# A nanobody against phosphonoacetate hydrolase

How does a binder hold a surface that is oily, charged and lined with exposed backbone all at once? That was the problem at this site on phosphonoacetate hydrolase, where hydrophobic side chains lay among acids and bases, and both strand and loop offered hydrogen bonds.

The target sequence: MEVKDSNGNLLNDGDSVTVIKDLKVRGSSGVIKRGTMVRNIRLTDFEGEVEGKVEKTMMVLKTEFLKKA

The starting nanobody: QLQLVESGGGLVQAGGSLRLSCTASGSADRMGWFRQGPGKEREFVAYIPIADGKTYYADSVKGRFTISRDNAKNTLYLQMNSLKSEDTAVYYCAADILLGDVYMRVWGKGTRVTVSS

In silico complex, binder last:
Amino acid sequence: MEVKDSNGNLLNDGDSVTVIKDLKVRGSSGVIKRGTMVRNIRLTDFEGEVEGKVEKTMMVLKTEFLKKA
Amino acid sequence: QLQLVESGGGLVQAGGSLRLSCTASGSADRMGWFRQGPGKEREFVAYIPIADGKTYYADSVKGRFTISRDNAKNTLYLQMNSLKSEDTAVYYCAADILLGDVYMRVWGKGTRVTVSS
């Protein structure tokens, strides 16, 4: 199984990505802004998702919203 | 705040079986198991979305491990059969809570499984 960013570029454990649009976070007053970098990602067995830490919180992000840095 | 409590770990001989449990203090949208072996990074084991119940497994455990969930008890199970020494690890329960466009991932403290030959 291959995990690809929004442009079709291959993603691997340890890669960095940037967010390509503002992502809403319910229960917080903010968003994850377009351009935010998420370092040291981890792949799951799900196509289209990666795990990464954003502002001290571990999150699962959809790769359709990500670009390989 | 959601809390996850794992149990069921222990010492077992190769070829044996163990059943792990993870009780959640509240609702989650997806739950799964990860593990971290000695000197290794944490890796995905199995996963189950609450809504559709479709199960997902790492290739290394397919056919040997079965994930299941008791929704009434907020409890996630991992049945581990035909255990190998390579399965020795701390097993972590994880839960995903949907927050708009992202999931927040919450981790349990882990339960140790040791497989001896």
């Amino acid at each position: 199984m291959e995990v690809k960013d929004s442009n079709g570029n291959l993603l691997n454990d340890g890669d960095s990505v940037t967010v390509i649009k503002d992502l809403k976070v319910r229960g917080s007053s903010g968003v994850i802004k377009r351009g935010t970098m998420v370092r040291n990602i981890r792949l799951t067995d799900f196509e289209g998702e990666v795990e990464g830490k954003v502002e001290k919180t571990m999150m699962v992000l959809k790769t359709e919203f990500l670009k390989k840095a | 705040q959601l809390q996850l409590v794992e149990s069921g770990g222990g010492l077992v001989q190769a070829g044996g079986s163990l059943r792990l449990s993870c009780t959640a203090s509240g609702s989650a949208d997806r739950m799964g198991w990860f593990r971290q072996g000695p000197g290794k990074e944490r890796e995905f084991v199995a996963y189950i979305p609450i809504a559709d119940g479709k199960t997902y497994y790492a290739d290394s455990v397919k056919g040997r491990f079965t994930i299941s969930r008791d929704n009434a008890k907020n409890t996630l199970y991992l049945q581990m059969n035909s255990l190998k020494s390579e399965d020795t690890a701390v097993y972590y329960c994880a839960a995903d809570i949907l927050l708009g466009d992202v999931y927040m991932r919450v981790w349990g403290k882990g339960t140790r499984v040791t497989v001896s030959s």

All the structures and binding effects here were computed, and none was measured. Numbering runs sequentially along each chain, without an antibody scheme.

At the start, the nanobody's third hypervariable loop, CDR3, paired its backbone with target K24, R26, M58 and V60. Elsewhere, binder Y47 and Y56 rested against target F46, while binder R30 and E41 formed salt bridges with target E49 and R42, respectively. Each mutant was built from the current lead and compared with it.

## Y103->M and M104->E

Together, Y103->M and M104->E left computed binding about level, and the starting design stayed. Methionine kept the backbone hydrogen bond to target V60 but lost the ring's packing there. Glutamate lay against target T57, as M104 had.

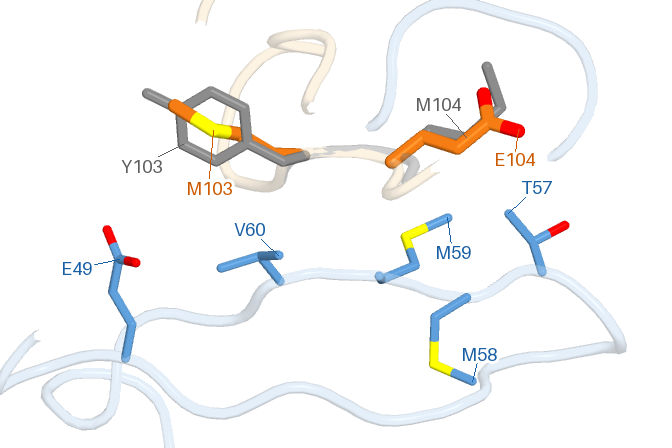
Y103->M and M104->E near target T57 and V60, with old side chains gray, new ones orange and target residues blue. Dashes in these pictures mark polar contacts in a single prediction; only those that persist from model to model count as bonds in the text.

## D101->W and R105->T

The mutant with D101->W and R105->T was far inferior by the score. Binder D101 had hydrogen-bonded to the backbone of target K24, and binder R105 had formed a salt bridge with target E51 while lying across M58 and V60. The mutant could not be placed reliably, so its contacts were unknown.

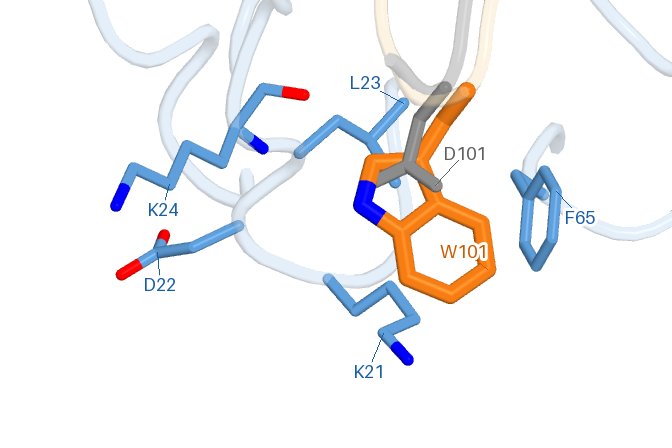
D101->W beside target K21, L23, K24 and F65.

## D101->L and M104->E

D101->L with M104->E was predicted to be harmless, but was not kept. Leucine traded target L23 and K24 for F65, and binder L99 lost its backbone bond to target R26. Binder W107 gained a hydrogen bond to target E51, so gains may have offset losses.

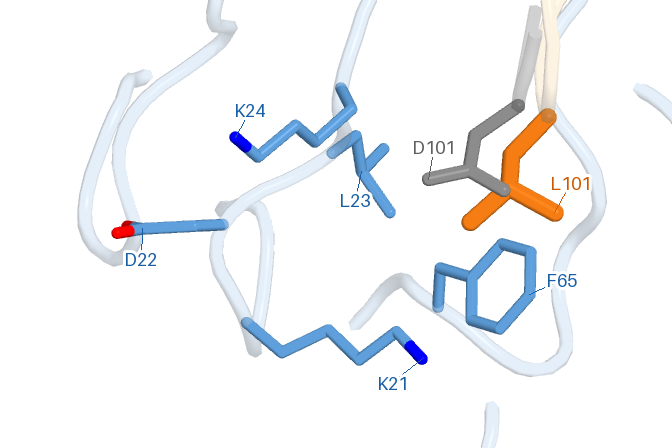
D101->L near target L23, K24 and F65.

## P49->D and Y103->F

Computed binding hardly moved with P49->D and Y103->F, and the current lead stood. Binder position 49 had no lasting target contact either way. Phenylalanine preserved both the backbone bond and the packing at target V60, suggesting that the tyrosine hydroxyl mattered little in this setting.

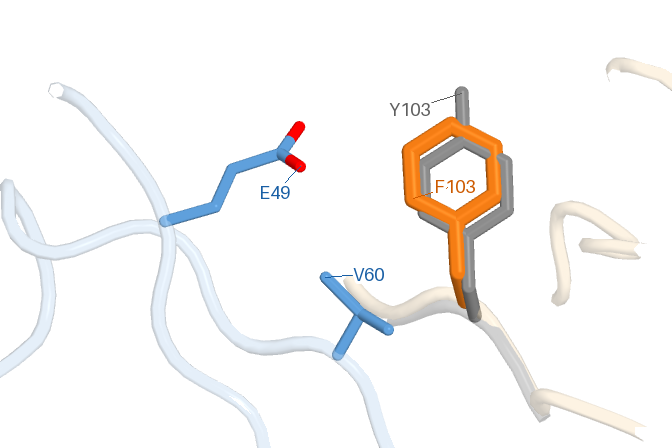
Y103->F with target E49 and V60.

## Y47->F and R105->Y

With Y47->F and R105->Y, computed binding went down sharply. Binder Y47 had touched target F46, and binder R105 had paired with target E51. Tyrosine cannot supply arginine's charge, a plausible cause, but no trustworthy complex emerged to check it against.

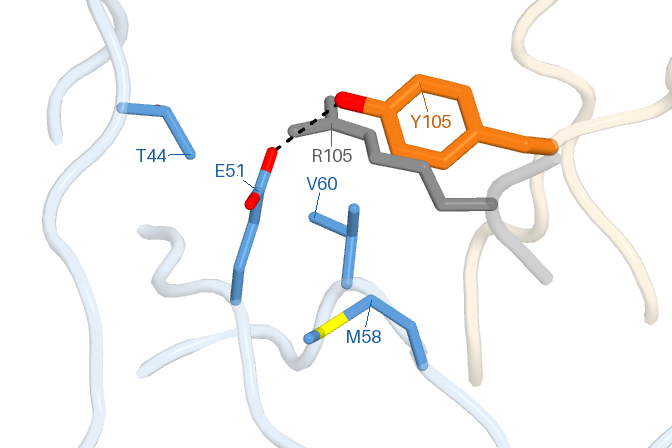
R105->Y near target E51, M58 and V60.

## L98->F and M104->E

The mutant with L98->F and M104->E was superior by the score and became the current lead. Binder L98 had made a backbone hydrogen bond to target R26, whereas F98 only grazed that residue. Binder E104 stayed against target T57, and binder W107 gained packing and a hydrogen bond at target E51.

M104->E had appeared earlier without a net gain, which pointed toward F98, though neither substitution was tested alone.

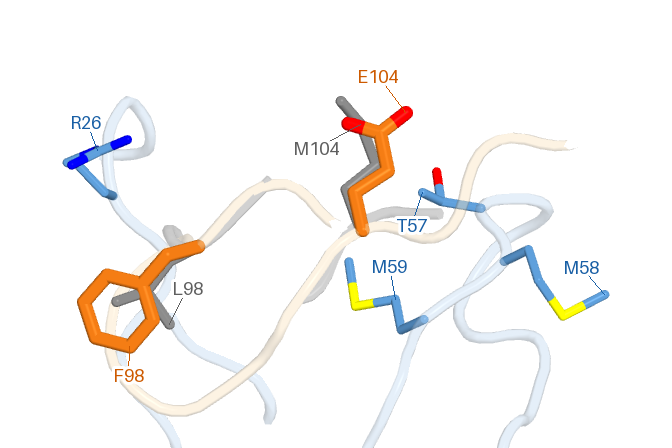
L98->F and M104->E with target R26, T57 and M59.

## L99->V and E104->W

L99->V with E104->W was predicted to be very harmful. Valine retained the contact with target V25 and the backbone bond to R26, while tryptophan reached beyond target T57 to R26 and M59. A like-charge approach between binder R42 and target R42 even disappeared. These contacts did not explain the loss.

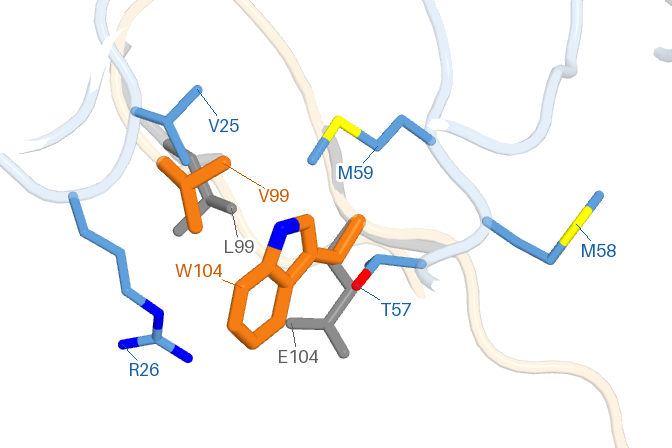
L99->V and E104->W among target V25, R26, T57 and M59.

## M31->E and R105->V

Computed binding fell steeply with M31->E and R105->V, and no dependable arrangement was found. In the current lead, binder R105 lay along target M58 and V60, a span that short, branched valine might not cover. Binder M31 had no stable target contact, but a charge there could have disturbed the nanobody itself.

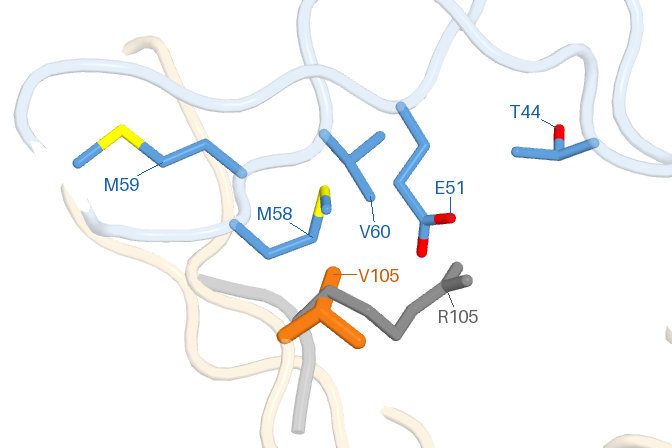
R105->V beside target E51, M58 and V60.

## Y47->F and V102->Q

With Y47->F and V102->Q, computed binding went up, and both joined the current lead. Binder F47 kept the aromatic contact with target F46. Binder V102 had sat among target L23, M59 and L61; glutamine instead touched I32 and L61 and hydrogen-bonded to the K24 backbone. Its methylenes and amide tip may suit a spot where oily side chains adjoin exposed backbone.

The neighbors shifted too. Binder D101 gained a salt bridge to target K21 but lost its backbone pairing with K24. Binder L99 reached target M59, and binder Y103 stopped leaning on target V60.

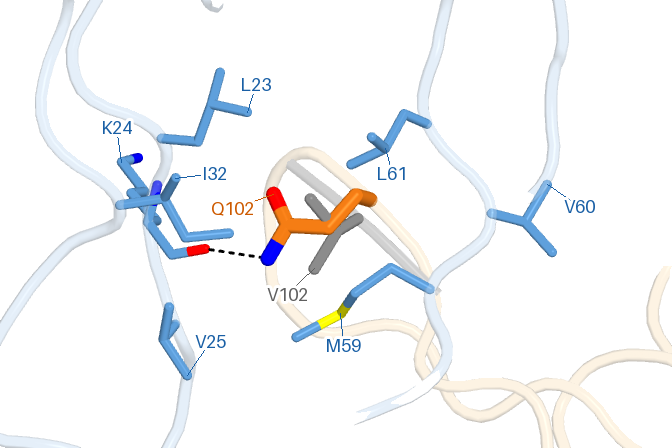
V102->Q among target L23, K24, I32, M59 and L61.

## Q102->V and Y103->F

The pairing of Q102->V and Y103->F was inferior by the score. Valine recovered its old hydrophobic contacts and phenylalanine met target V60, but glutamine's hydrogen bond and the salt bridge to target K21 vanished. Since F47 remained, this supported a role for Q102, although Y103->F clouded the comparison.

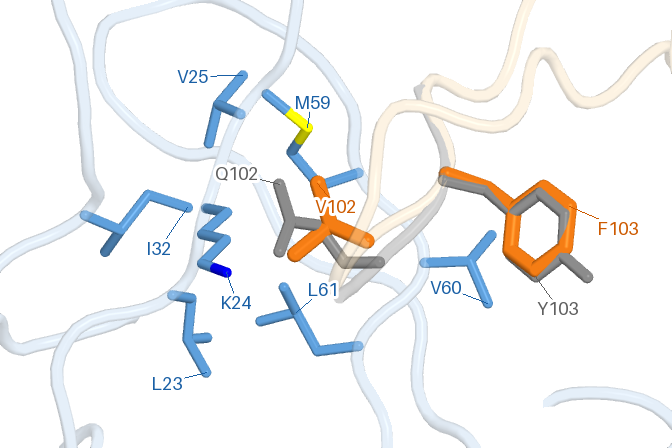
Q102->V and Y103->F near target K24, I32, V60 and L61.

## F47->M and R105->G

F47->M and R105->G were together predicted to be severely harmful, leaving the binding geometry unresolved. Methionine removed the ring that had faced target F46, and glycine had no side chain to offer target E51 or V60. Either loss could have mattered.

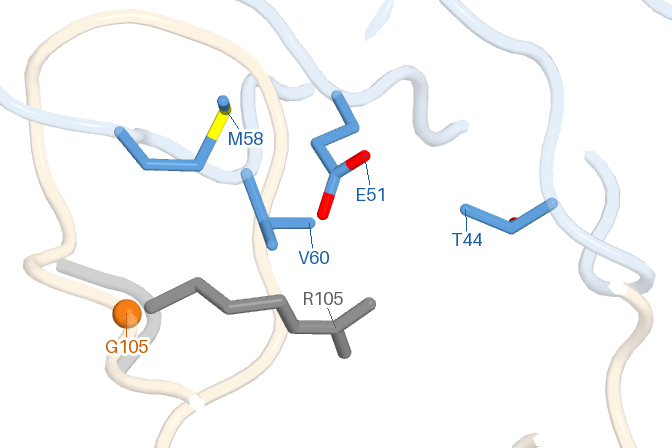
R105->G, laid onto the earlier design's pose, near target E51, M58 and V60.

## D101->Q and Y103->M

D101->Q with Y103->M sent computed binding far down, with no reliable placement. Neutral glutamine could not reproduce the salt bridge from binder D101 to target K21. That bridge had been absent when D101->L was tolerated, so the charge may have mattered more by now. Losing the ring at binder position 103 might also have contributed.

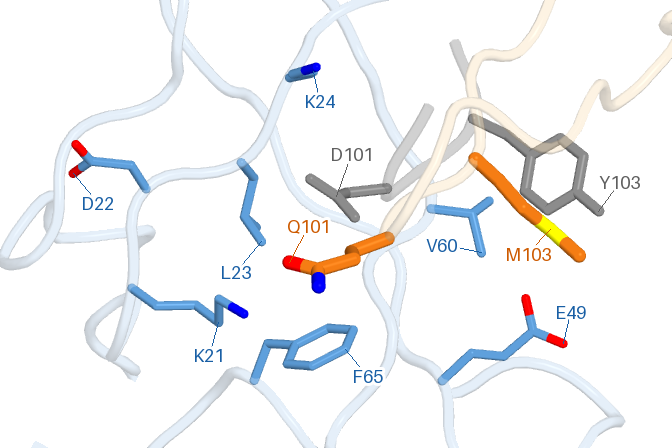
D101->Q and Y103->M with target K21, K24, V60 and F65.

## F98->E and Y103->V

By the score, the mutant with F98->E and Y103->V was greatly inferior. Binder F98 had only brushed target R26, and binder Y103 had held target V60 through its backbone. Those modest side-chain roles explained little, and the mutant's own position was uncertain.

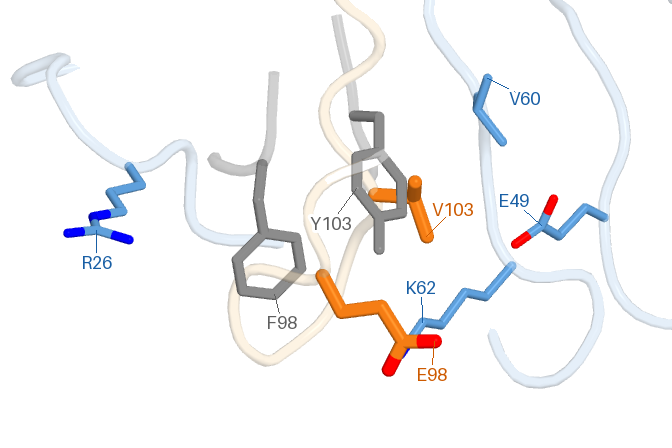
F98->E and Y103->V near target R26, E49 and V60.

## F98->L and Y103->F

Combining F98->L with Y103->F was predicted to be very harmful. Leucine also just skimmed target R26, but binder L99 lost its backbone bond there, and binder D101 lost its salt bridge to target K21. New contacts, including a hydrogen bond from binder Q102 to the backbone of target K62, apparently did not compensate.

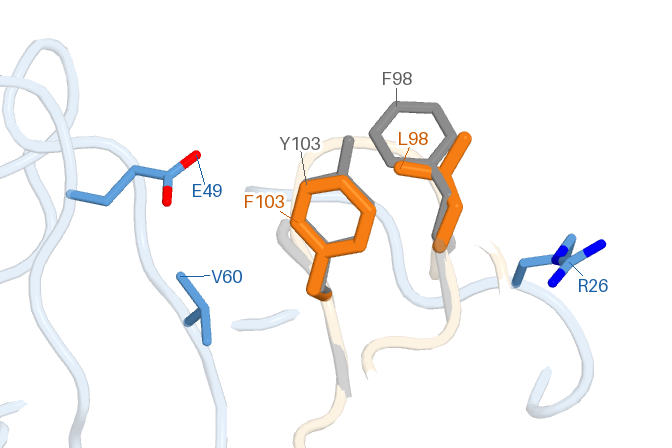
F98->L and Y103->F beside target R26, E49 and V60.

## F98->L and D101->E

Computed binding dropped a long way with F98->L and D101->E. Glutamate kept the salt bridge to target K21 but let go of K24. Binder L98 made a backbone hydrogen bond to target R26, yet L99 again lost its own. Perhaps F98 helped shape this version of the loop, although the starting design had managed that L99 bond with leucine at 98.

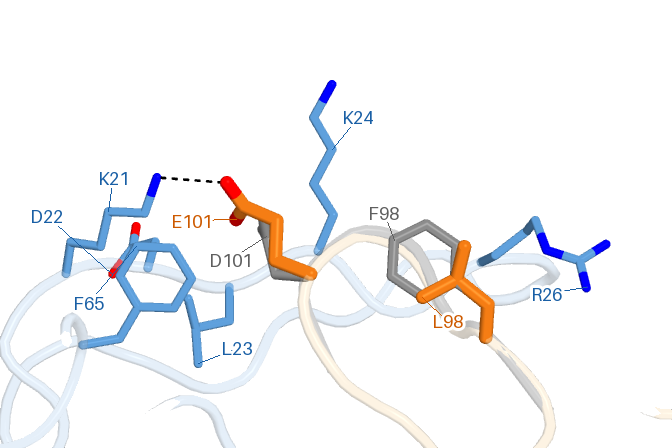
F98->L and D101->E with target K21, K24, R26 and F65.

## Y103->F and R105->Y

The mutant carrying Y103->F and R105->Y was far inferior by the score and yielded no convincing complex. Both original residues had paired with the backbone of the target strand, and arginine had also bridged to target E51. Losing arginine seemed the likelier cause, given its other replacements.

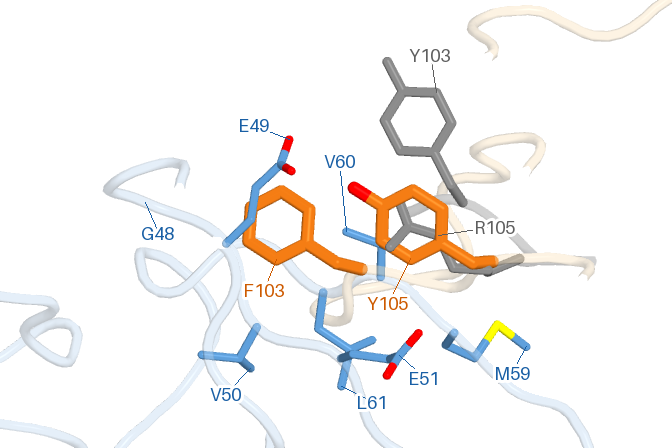
Y103->F and R105->Y, laid onto the earlier design's pose, near target E49, E51 and V60.

## The resulting design and what the target favored

The best design carried Y47->F, L98->F, V102->Q and M104->E. It was far superior to the start by the score, and its interface was predicted with moderate confidence.

Its sequence: QLQLVESGGGLVQAGGSLRLSCTASGSADRMGWFRQGPGKEREFVAFIPIADGKTYYADSVKGRFTISRDNAKNTLYLQMNSLKSEDTAVYYCAADIFLGDQYERVWGKGTRVTVSS

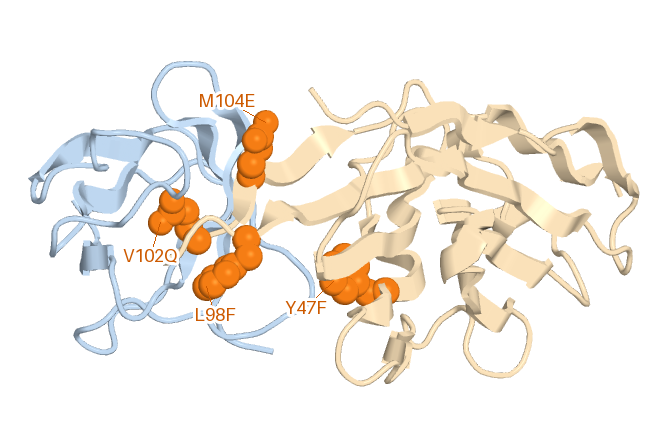
The whole final complex, with the target pale blue, the binder pale orange and side chains that differ from the start as orange spheres.

So what did this target want? The predictions favored a CDR3 whose backbone at 99, 103 and 105 paired with target R26, V60 and M58, respectively. Around it, they favored matched charges: binder D101 with target K21, and binder R105 with target E51. The salt bridges from binder R30 and E41 persisted but were never tested.

They also favored glutamine at binder position 102 to reach the target backbone, aromatic rings at 47 and 56 against target F46, and phenylalanine at 98 despite its faint contact. Position 103 was tolerant in the starting design, but tyrosine remained the safer choice later.

The predictions argued against replacing binder R105, removing F98 or neutralizing D101 in the final loop, or combining valine at 99 with bulky tryptophan at 104. Because substitutions always came in pairs, each preference at a single position remained an inference.